Target, a carrier domain-containing protein from Actinomycetes: MTSTTSAIQSGSGAVRDQITERIIGALAQVLKKDAATLAPTTRLFDDLGLDSTTVLELLMRLEEDLEVEFDTEGLEQQHFETVQTLSEYVVDQLAD

Starting minibinder, 93 residues: SDIFWVILELKNFVIRRIKRGKKDLPVAKLDDILDKFEEMDISVDQLEKVLRLILRMLERLAKRRKDFEDFIDEIERRVTRVFERKIRRLRSQ

Predicted complex (target, then binder):
């Protein structure tokens, strides 16, 4: 059964790091900022001042990149608190 | 902001019907969601941004689920009518 799990990139930590990098890259592009100014602890609304539509555009870009449609029924405001909490939400969605 | 959650409510409405294989459109439920958009205190620029976002979402869903294309097209038409009406109203102020 080892071959199936390797398609998801081994270990949840590696997948989380990959998702975090994708979120930071997308944020850097949308905001026209250096990715080095962004971190997993960066707060999407409070630190970056993003409006809601820009955060939603980020989410849709991730769905397109990952070729998945996120189930938003369980989505809560806490998931958009930081890059890290968004990454954890995305990782959870991919495990389903 | 409230607009963030209303957009997700619309997305969830569409996704849930597709996942359950339901092609009928419960118009009353959709209109409840669209009334929230119409009642919002937001700028024309924000409304135009939101409309483009919703239309991109619907277009991607239609490409992935061609068997729901007619259902999604109907939602698209209704959303467009509500947003364009509100934009015209705000511009006339």

The target site combines a hydrophobic patch (Val55, Leu56, Met60, Phe80) with helical glutamates (Glu57, Glu63, Glu64) and an acidic loop running from Glu67 to Glu76. The binder meets it mainly with helices 1 and 3, and every edit is to the binder. All structures and binding outcomes here are computed, not measured.

## Step 1: Ser1 to Asp, Leu61 to Phe

As far as binding the target goes, Ser1 to Asp with Leu61 to Phe is predicted to be neutral. At the binder's N-terminus, Asp1 gives up the serine's hydrogen bond to target Ser52. In helix 3, Phe61 rests against target Glu69 as the leucine did, so the ring finds no new partner. Neither edit is kept.

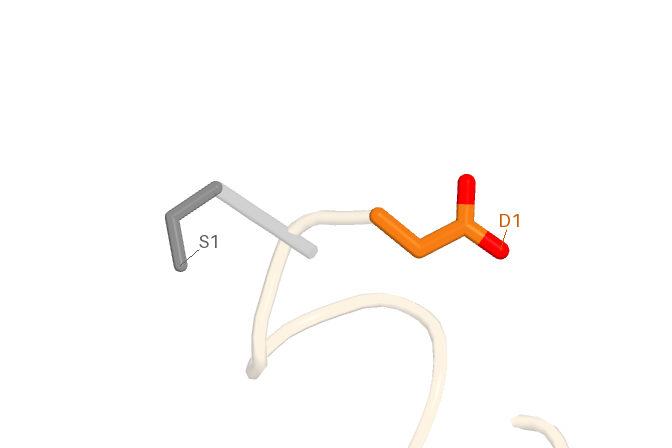
Ser1 to Asp, with the old binder laid onto the new pose, the old side chain gray and the new one orange; target residues, blue in close-ups, are too distant to appear here. These views use one predicted model apiece and draw its polar contacts as dashes; the description keeps to bonds found in a majority of the models.

## Step 2: Phe4 to Leu, Arg65 to His

Predicted affinity following Phe4 to Leu and Arg65 to His turns out higher. In helix 1, Leu4 keeps the phenylalanine's contacts with target Ser52, Val55, Leu56 and Phe80, so an aliphatic side chain seems sufficient there. In the loop after helix 3, Arg65 had no stable partner, whereas His65 lies against target Glu69 and hydrogen-bonds to it. Binder Arg60 also trades its salt bridge to target Glu69 for one to target Glu64. Either edit could explain the gain, and both carry forward.

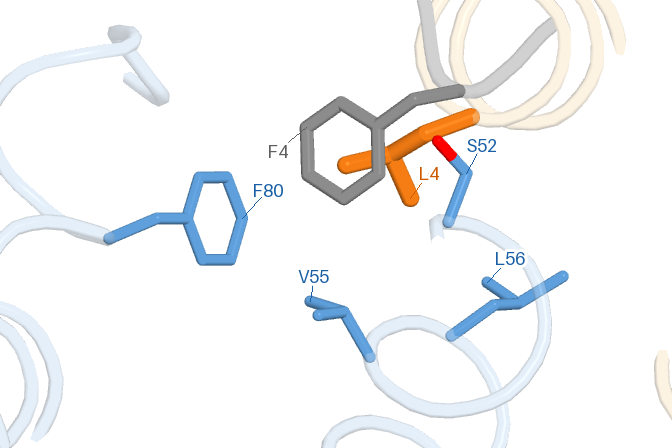
Phe4 to Leu, with target Ser52, Val55, Leu56 and Phe80.

## Step 3: Ile15 to Val

With Ile15 to Val, the modelled complex seems just as tightly bound. The shorter helix 1 side chain only grazes target Glu69, which the isoleucine leaned on, while binder Lys19 gains a salt bridge to that glutamate. The hydrophobic contact may be worth little, or the new bridge may offset its loss. Ile15 stays.

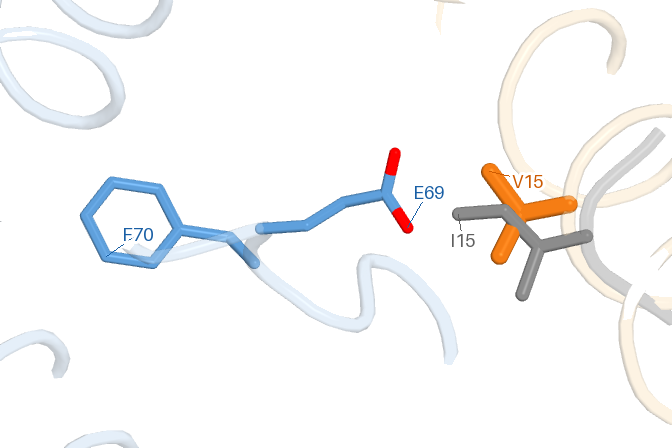
Ile15 to Val, with target Glu69 and Phe70.

## Step 4: Ile15 to Arg

With Ile15 to Arg in place, the target is predicted to be engaged better than by the best design so far. Where isoleucine only touched target Glu69, arginine lies along both Glu69 and Asp71 and forms salt bridges with them. A long, positive side chain plausibly suits this acidic loop better. Binder Asn12 also gains hydrogen bonds to target Thr72 and the Glu73 backbone, and binder Trp5 to target Gln77. Arg15 is kept.

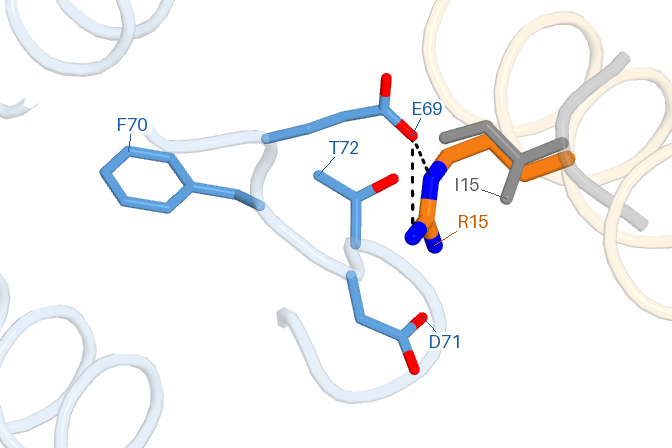
Ile15 to Arg, with target Glu69, Phe70, Asp71 and Thr72.

## Step 5: Lys11 to Ser, Met57 to Leu

The variant with Lys11 to Ser and Met57 to Leu is a weaker predicted binder than the best design so far. Ser11, in helix 1, loses the lysine's salt bridge to target Glu63 and only brushes target Thr72. Binder Arg15 picks up Glu63 but lets go of target Glu69. In helix 3, Leu57 meets target Met60 more fully than the methionine did. The lost charge is a likely cause, though the edits are not separated. Both are dropped.

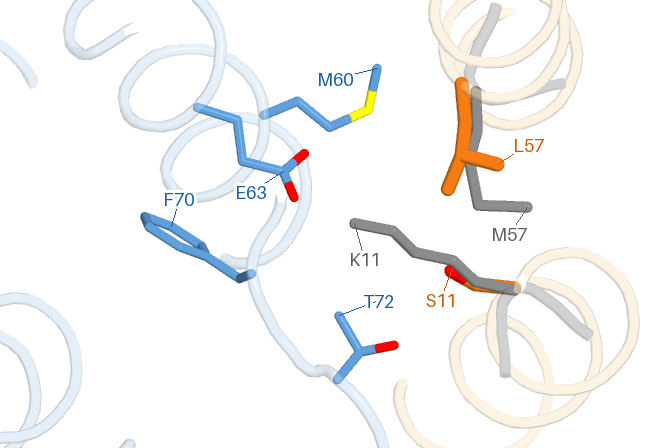
Lys11 to Ser and Met57 to Leu, with target Met60, Glu63, Phe70 and Thr72.

## Step 6: Trp5 to Arg, His65 to Tyr

For predicted binding, Trp5 to Arg with His65 to Tyr is strongly detrimental. In helix 1, Trp5 covered target Leu75, Glu76, Gln77 and Phe80 and hydrogen-bonded to Gln77; Arg5 makes no lasting contact. Tyr65 keeps the hydrogen bond to target Glu69 but loses the histidine's close fit against it. Removing the broad indole ring probably matters more, although the tyrosine may contribute. Neither edit is kept.

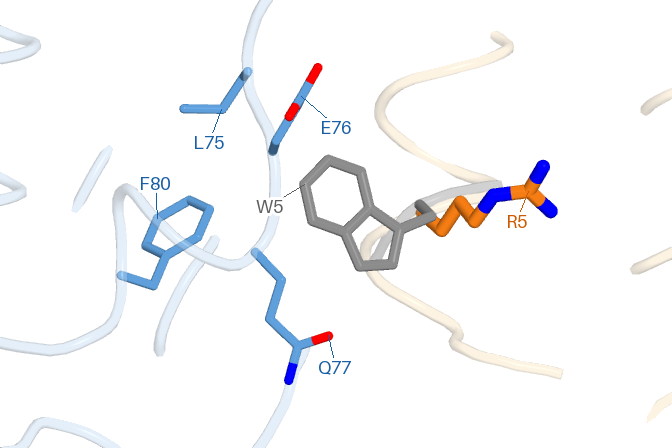
Trp5 to Arg, with target Leu75, Glu76, Gln77 and Phe80.

## Step 7: Leu8 to Asn, Arg64 to Ile

Computed affinity following Leu8 to Asn and Arg64 to Ile turns out lower. In helix 1, Asn8 replaces the leucine's nonpolar contact with target Thr72 by hydrogen bonds to its side chain and backbone. In helix 3, Ile64 loses the arginine's salt bridge and hardly reaches target Glu69. The new hydrogen bonds apparently do not repay these losses, perhaps because burying a polar group costs it its water. Both edits are dropped.

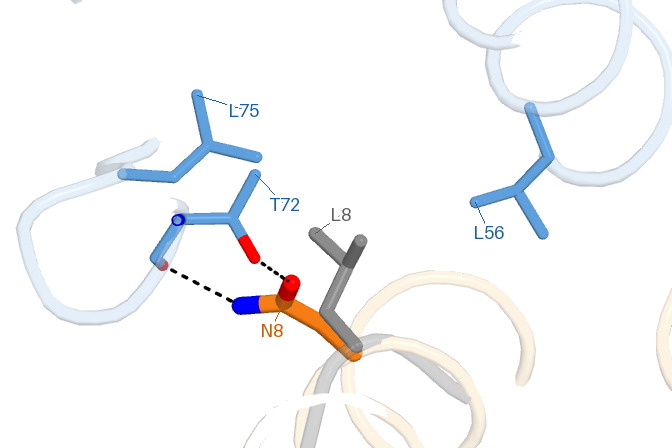
Leu8 to Asn, with target Leu56, Thr72 and Leu75.

## Step 8: Lys11 to Leu, Arg56 to Glu

With Lys11 to Leu and Arg56 to Glu, the modelled complex seems far more loosely bound. Leu11 cannot bridge to target Glu63, and binder Arg15 again takes over that pairing. In helix 3, Arg56 lightly touched target Glu57 and Met60; Glu56 rests on Met60 but brings a negative charge to an acidic surface. Removing two positive charges and adding a negative one plausibly explains the size of the drop. Neither edit is kept.

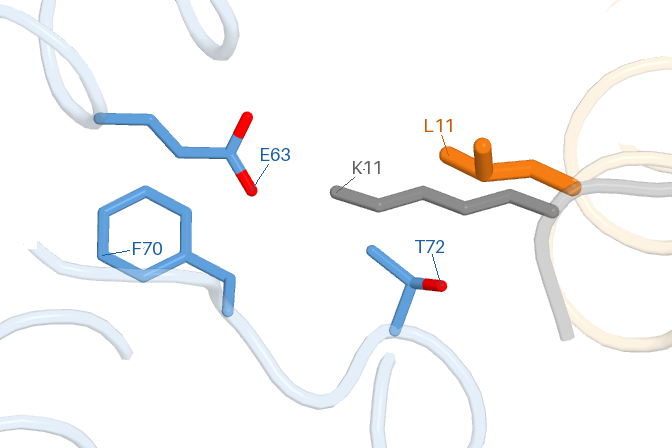
Lys11 to Leu, with target Glu63, Phe70 and Thr72.

## Step 9: Arg17 to Tyr

With Arg17 to Tyr in place, the target is predicted to be engaged as well as by the best design so far. Neither side chain at this helix 1 position has a steady target contact, which suggests that not every positive charge matters. Arg17 stays.

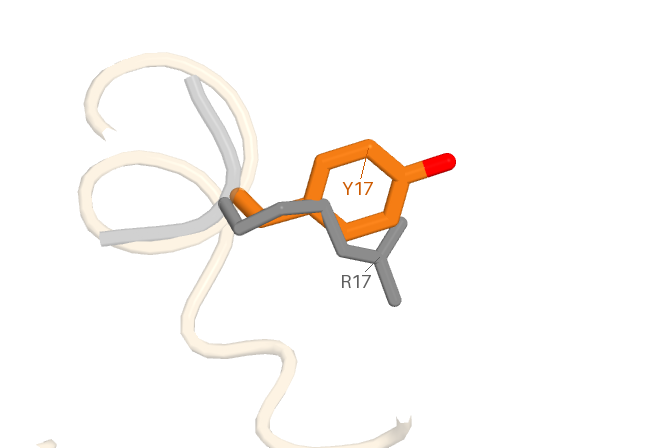
Arg17 to Tyr, with no target residue close enough to draw.

## Step 10: Asp2 to Asn, Ile7 to Val

The variant with Asp2 to Asn and Ile7 to Val is a stronger predicted binder than the best design so far. Both sit early in helix 1. Asn2 loses the aspartate's glancing contact with target Ser52, and Val7 sits against target Leu56 as the isoleucine did. The contacts do not explain the gain, though shedding a negative charge may help against an acidic target. Both edits carry forward.

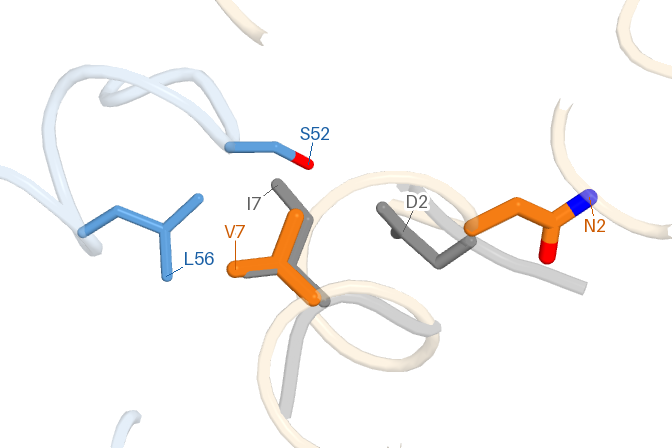
Ile7 to Val and Asp2 to Asn, with target Ser52 and Leu56.

## Step 11: Arg56 to Lys

As far as binding goes, Arg56 to Lys is predicted to be neutral. In the best design so far, the arginine forms a salt bridge with target Glu57 and lies against target Met60. Lysine keeps only the Met60 contact, suggesting the bridge is dispensable. Arg56 stays.

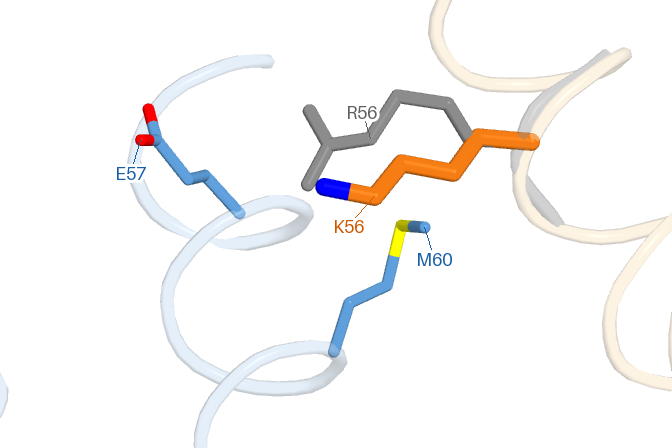
Arg56 to Lys, with target Glu57 and Met60.

## Step 12: Arg56 to Met

Predicted affinity following Arg56 to Met turns out essentially unchanged. Methionine also keeps the contact with target Met60 without the bridge to target Glu57, so this position does not appear to need a positive charge. The drop in step 8 therefore more likely reflects the added negative charge, the loss of binder Lys11, or both. Arg56 stays.

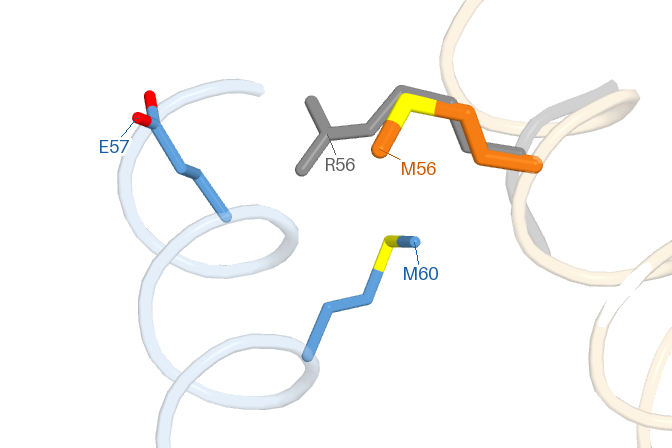
Arg56 to Met, with target Glu57 and Met60.

## Step 13: Lys11 to Phe, Met57 to Trp

With Lys11 to Phe and Met57 to Trp, the modelled complex seems more loosely bound. Phe11 loses the salt bridge to target Glu63 and the hydrogen bond to the target Phe70 backbone. Binder Arg15 takes up both, and Trp57 makes fuller contact with target Met60, apparently without compensating. Small, aliphatic and aromatic replacements of Lys11 have all accompanied a predicted loss, which points to the lysine, though each came with a second edit. Both edits are dropped.

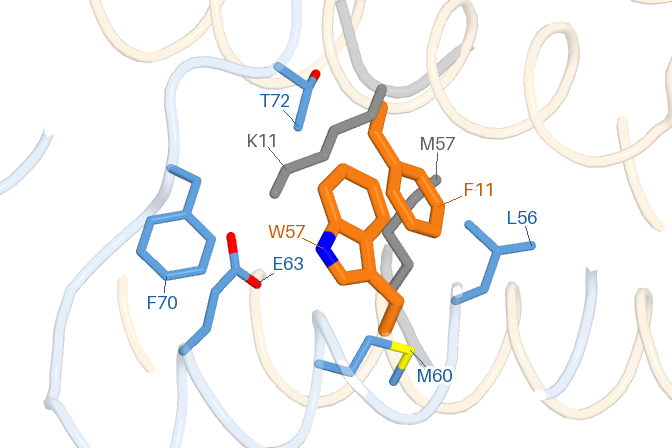
Lys11 to Phe and Met57 to Trp, with target Leu56, Met60, Glu63, Phe70 and Thr72.

## Step 14: Asn12 to Met, Leu53 to Phe

With Asn12 to Met and Leu53 to Phe in place, the target is predicted to be engaged as well as by the best design so far. In helix 1, Met12 still touches target Glu73 but gives up the asparagine's hydrogen bonds to Thr72 and the Glu73 backbone. In helix 3, Phe53 stays on target Leu56 and Met60 while exchanging Thr53 for Glu57. The effects may be small or may cancel. Neither edit is kept.

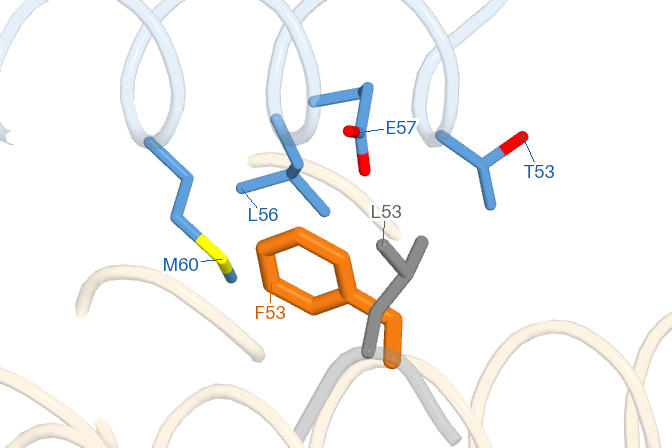
Leu53 to Phe, with target Thr53, Leu56, Glu57 and Met60.

## Step 15: Ile3 to Lys, Arg15 to Tyr

The variant with Ile3 to Lys and Arg15 to Tyr is a much weaker predicted binder than the best design so far. Early in helix 1, Lys3 touches target Ser52 as the isoleucine did. Tyr15 still lies against target Glu69 and Asp71 but cannot form the salt bridge to Glu69, and binder Lys19 loses its bridge to Asp71. Together with step 4, this suggests position 15 needs charge as well as contact, although Lys3 may share the blame. Both edits are dropped.

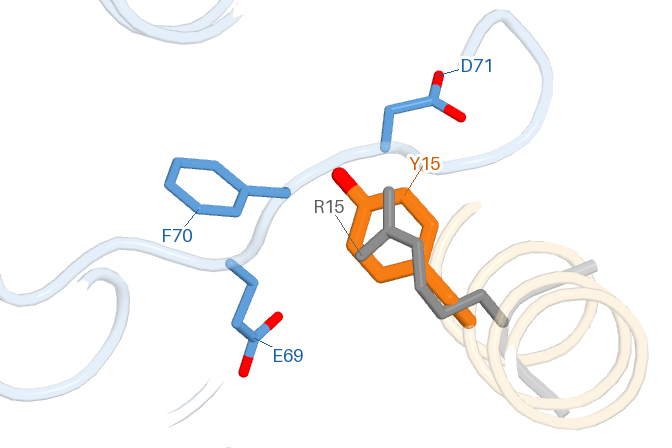
Arg15 to Tyr, with target Glu69, Phe70 and Asp71.

## Step 16: Leu53 to Phe

For predicted binding, Leu53 to Phe on its own is neutral. The ring keeps the leucine's contacts with target Leu56 and Met60 and loses target Thr53. Either hydrophobic side chain seems to serve, which implies that Asn12 to Met also had little effect in step 14. Leu53 stays.

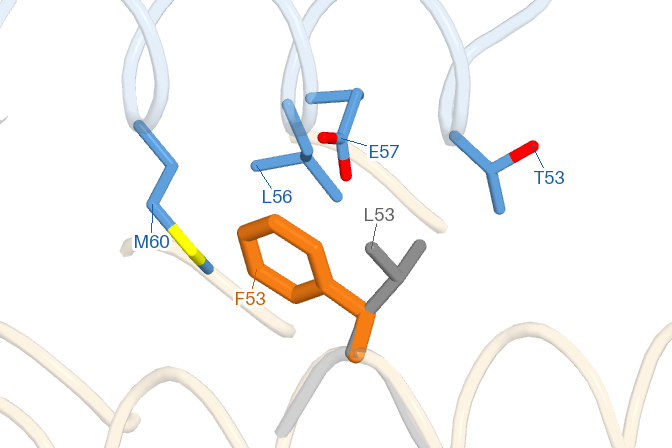
Leu53 to Phe alone, with target Thr53, Leu56, Glu57 and Met60.

## What the predictions favor

The best design overall comes from step 10: SNILWVVLELKNFVRRRIKRGKKDLPVAKLDDILDKFEEMDISVDQLEKVLRLILRMLERLAKRHKDFEDFIDEIERRVTRVFERKIRRLRSQ

It carries Asp2 to Asn, Phe4 to Leu, Ile7 to Val, Ile15 to Arg and Arg65 to His. It is predicted to bind far better than the starting design, with a confidently modelled interface.

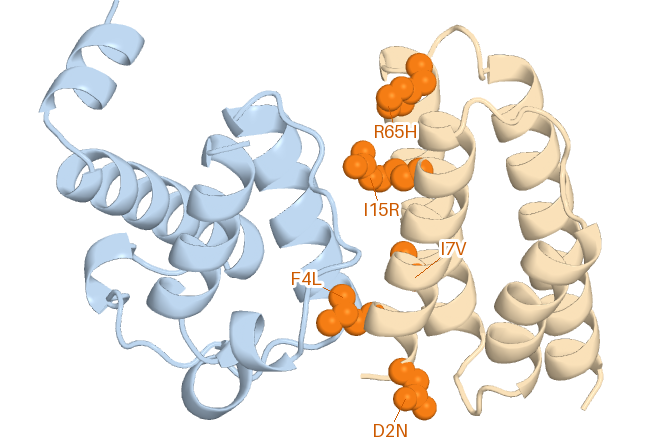
The whole final complex, with the target pale blue, the binder pale orange and side chains that differ from the start as orange spheres.

The predictions favor a hydrophobic center on the binder. Leu4, Val7, Leu8 and Leu53 gather around target Leu56, and the large ring of Trp5 covers target Leu75, Glu76, Gln77 and Phe80. Aliphatic side chains suffice at binder positions 4, 7 and 53, and added bulk at 53, 57 or 61 shows no benefit in the variants tried.

Beside that center, they favor long, positive side chains that reach the target's carboxylates. Binder Arg15, at target Glu69 and Asp71, is the only edit shown to help by itself. Binder Lys11 at target Glu63 also looks important, and binder Arg64 and His65 add polar contacts to target Glu69. Binder positions 12 and 17 seem tolerant, and 56 accepts Arg, Lys or Met.

The changes to avoid, all inferred from paired edits, are removing the charge at binder positions 11, 15 or 64, replacing Trp5 or Leu8 with polar side chains, and placing an acidic residue at binder position 56.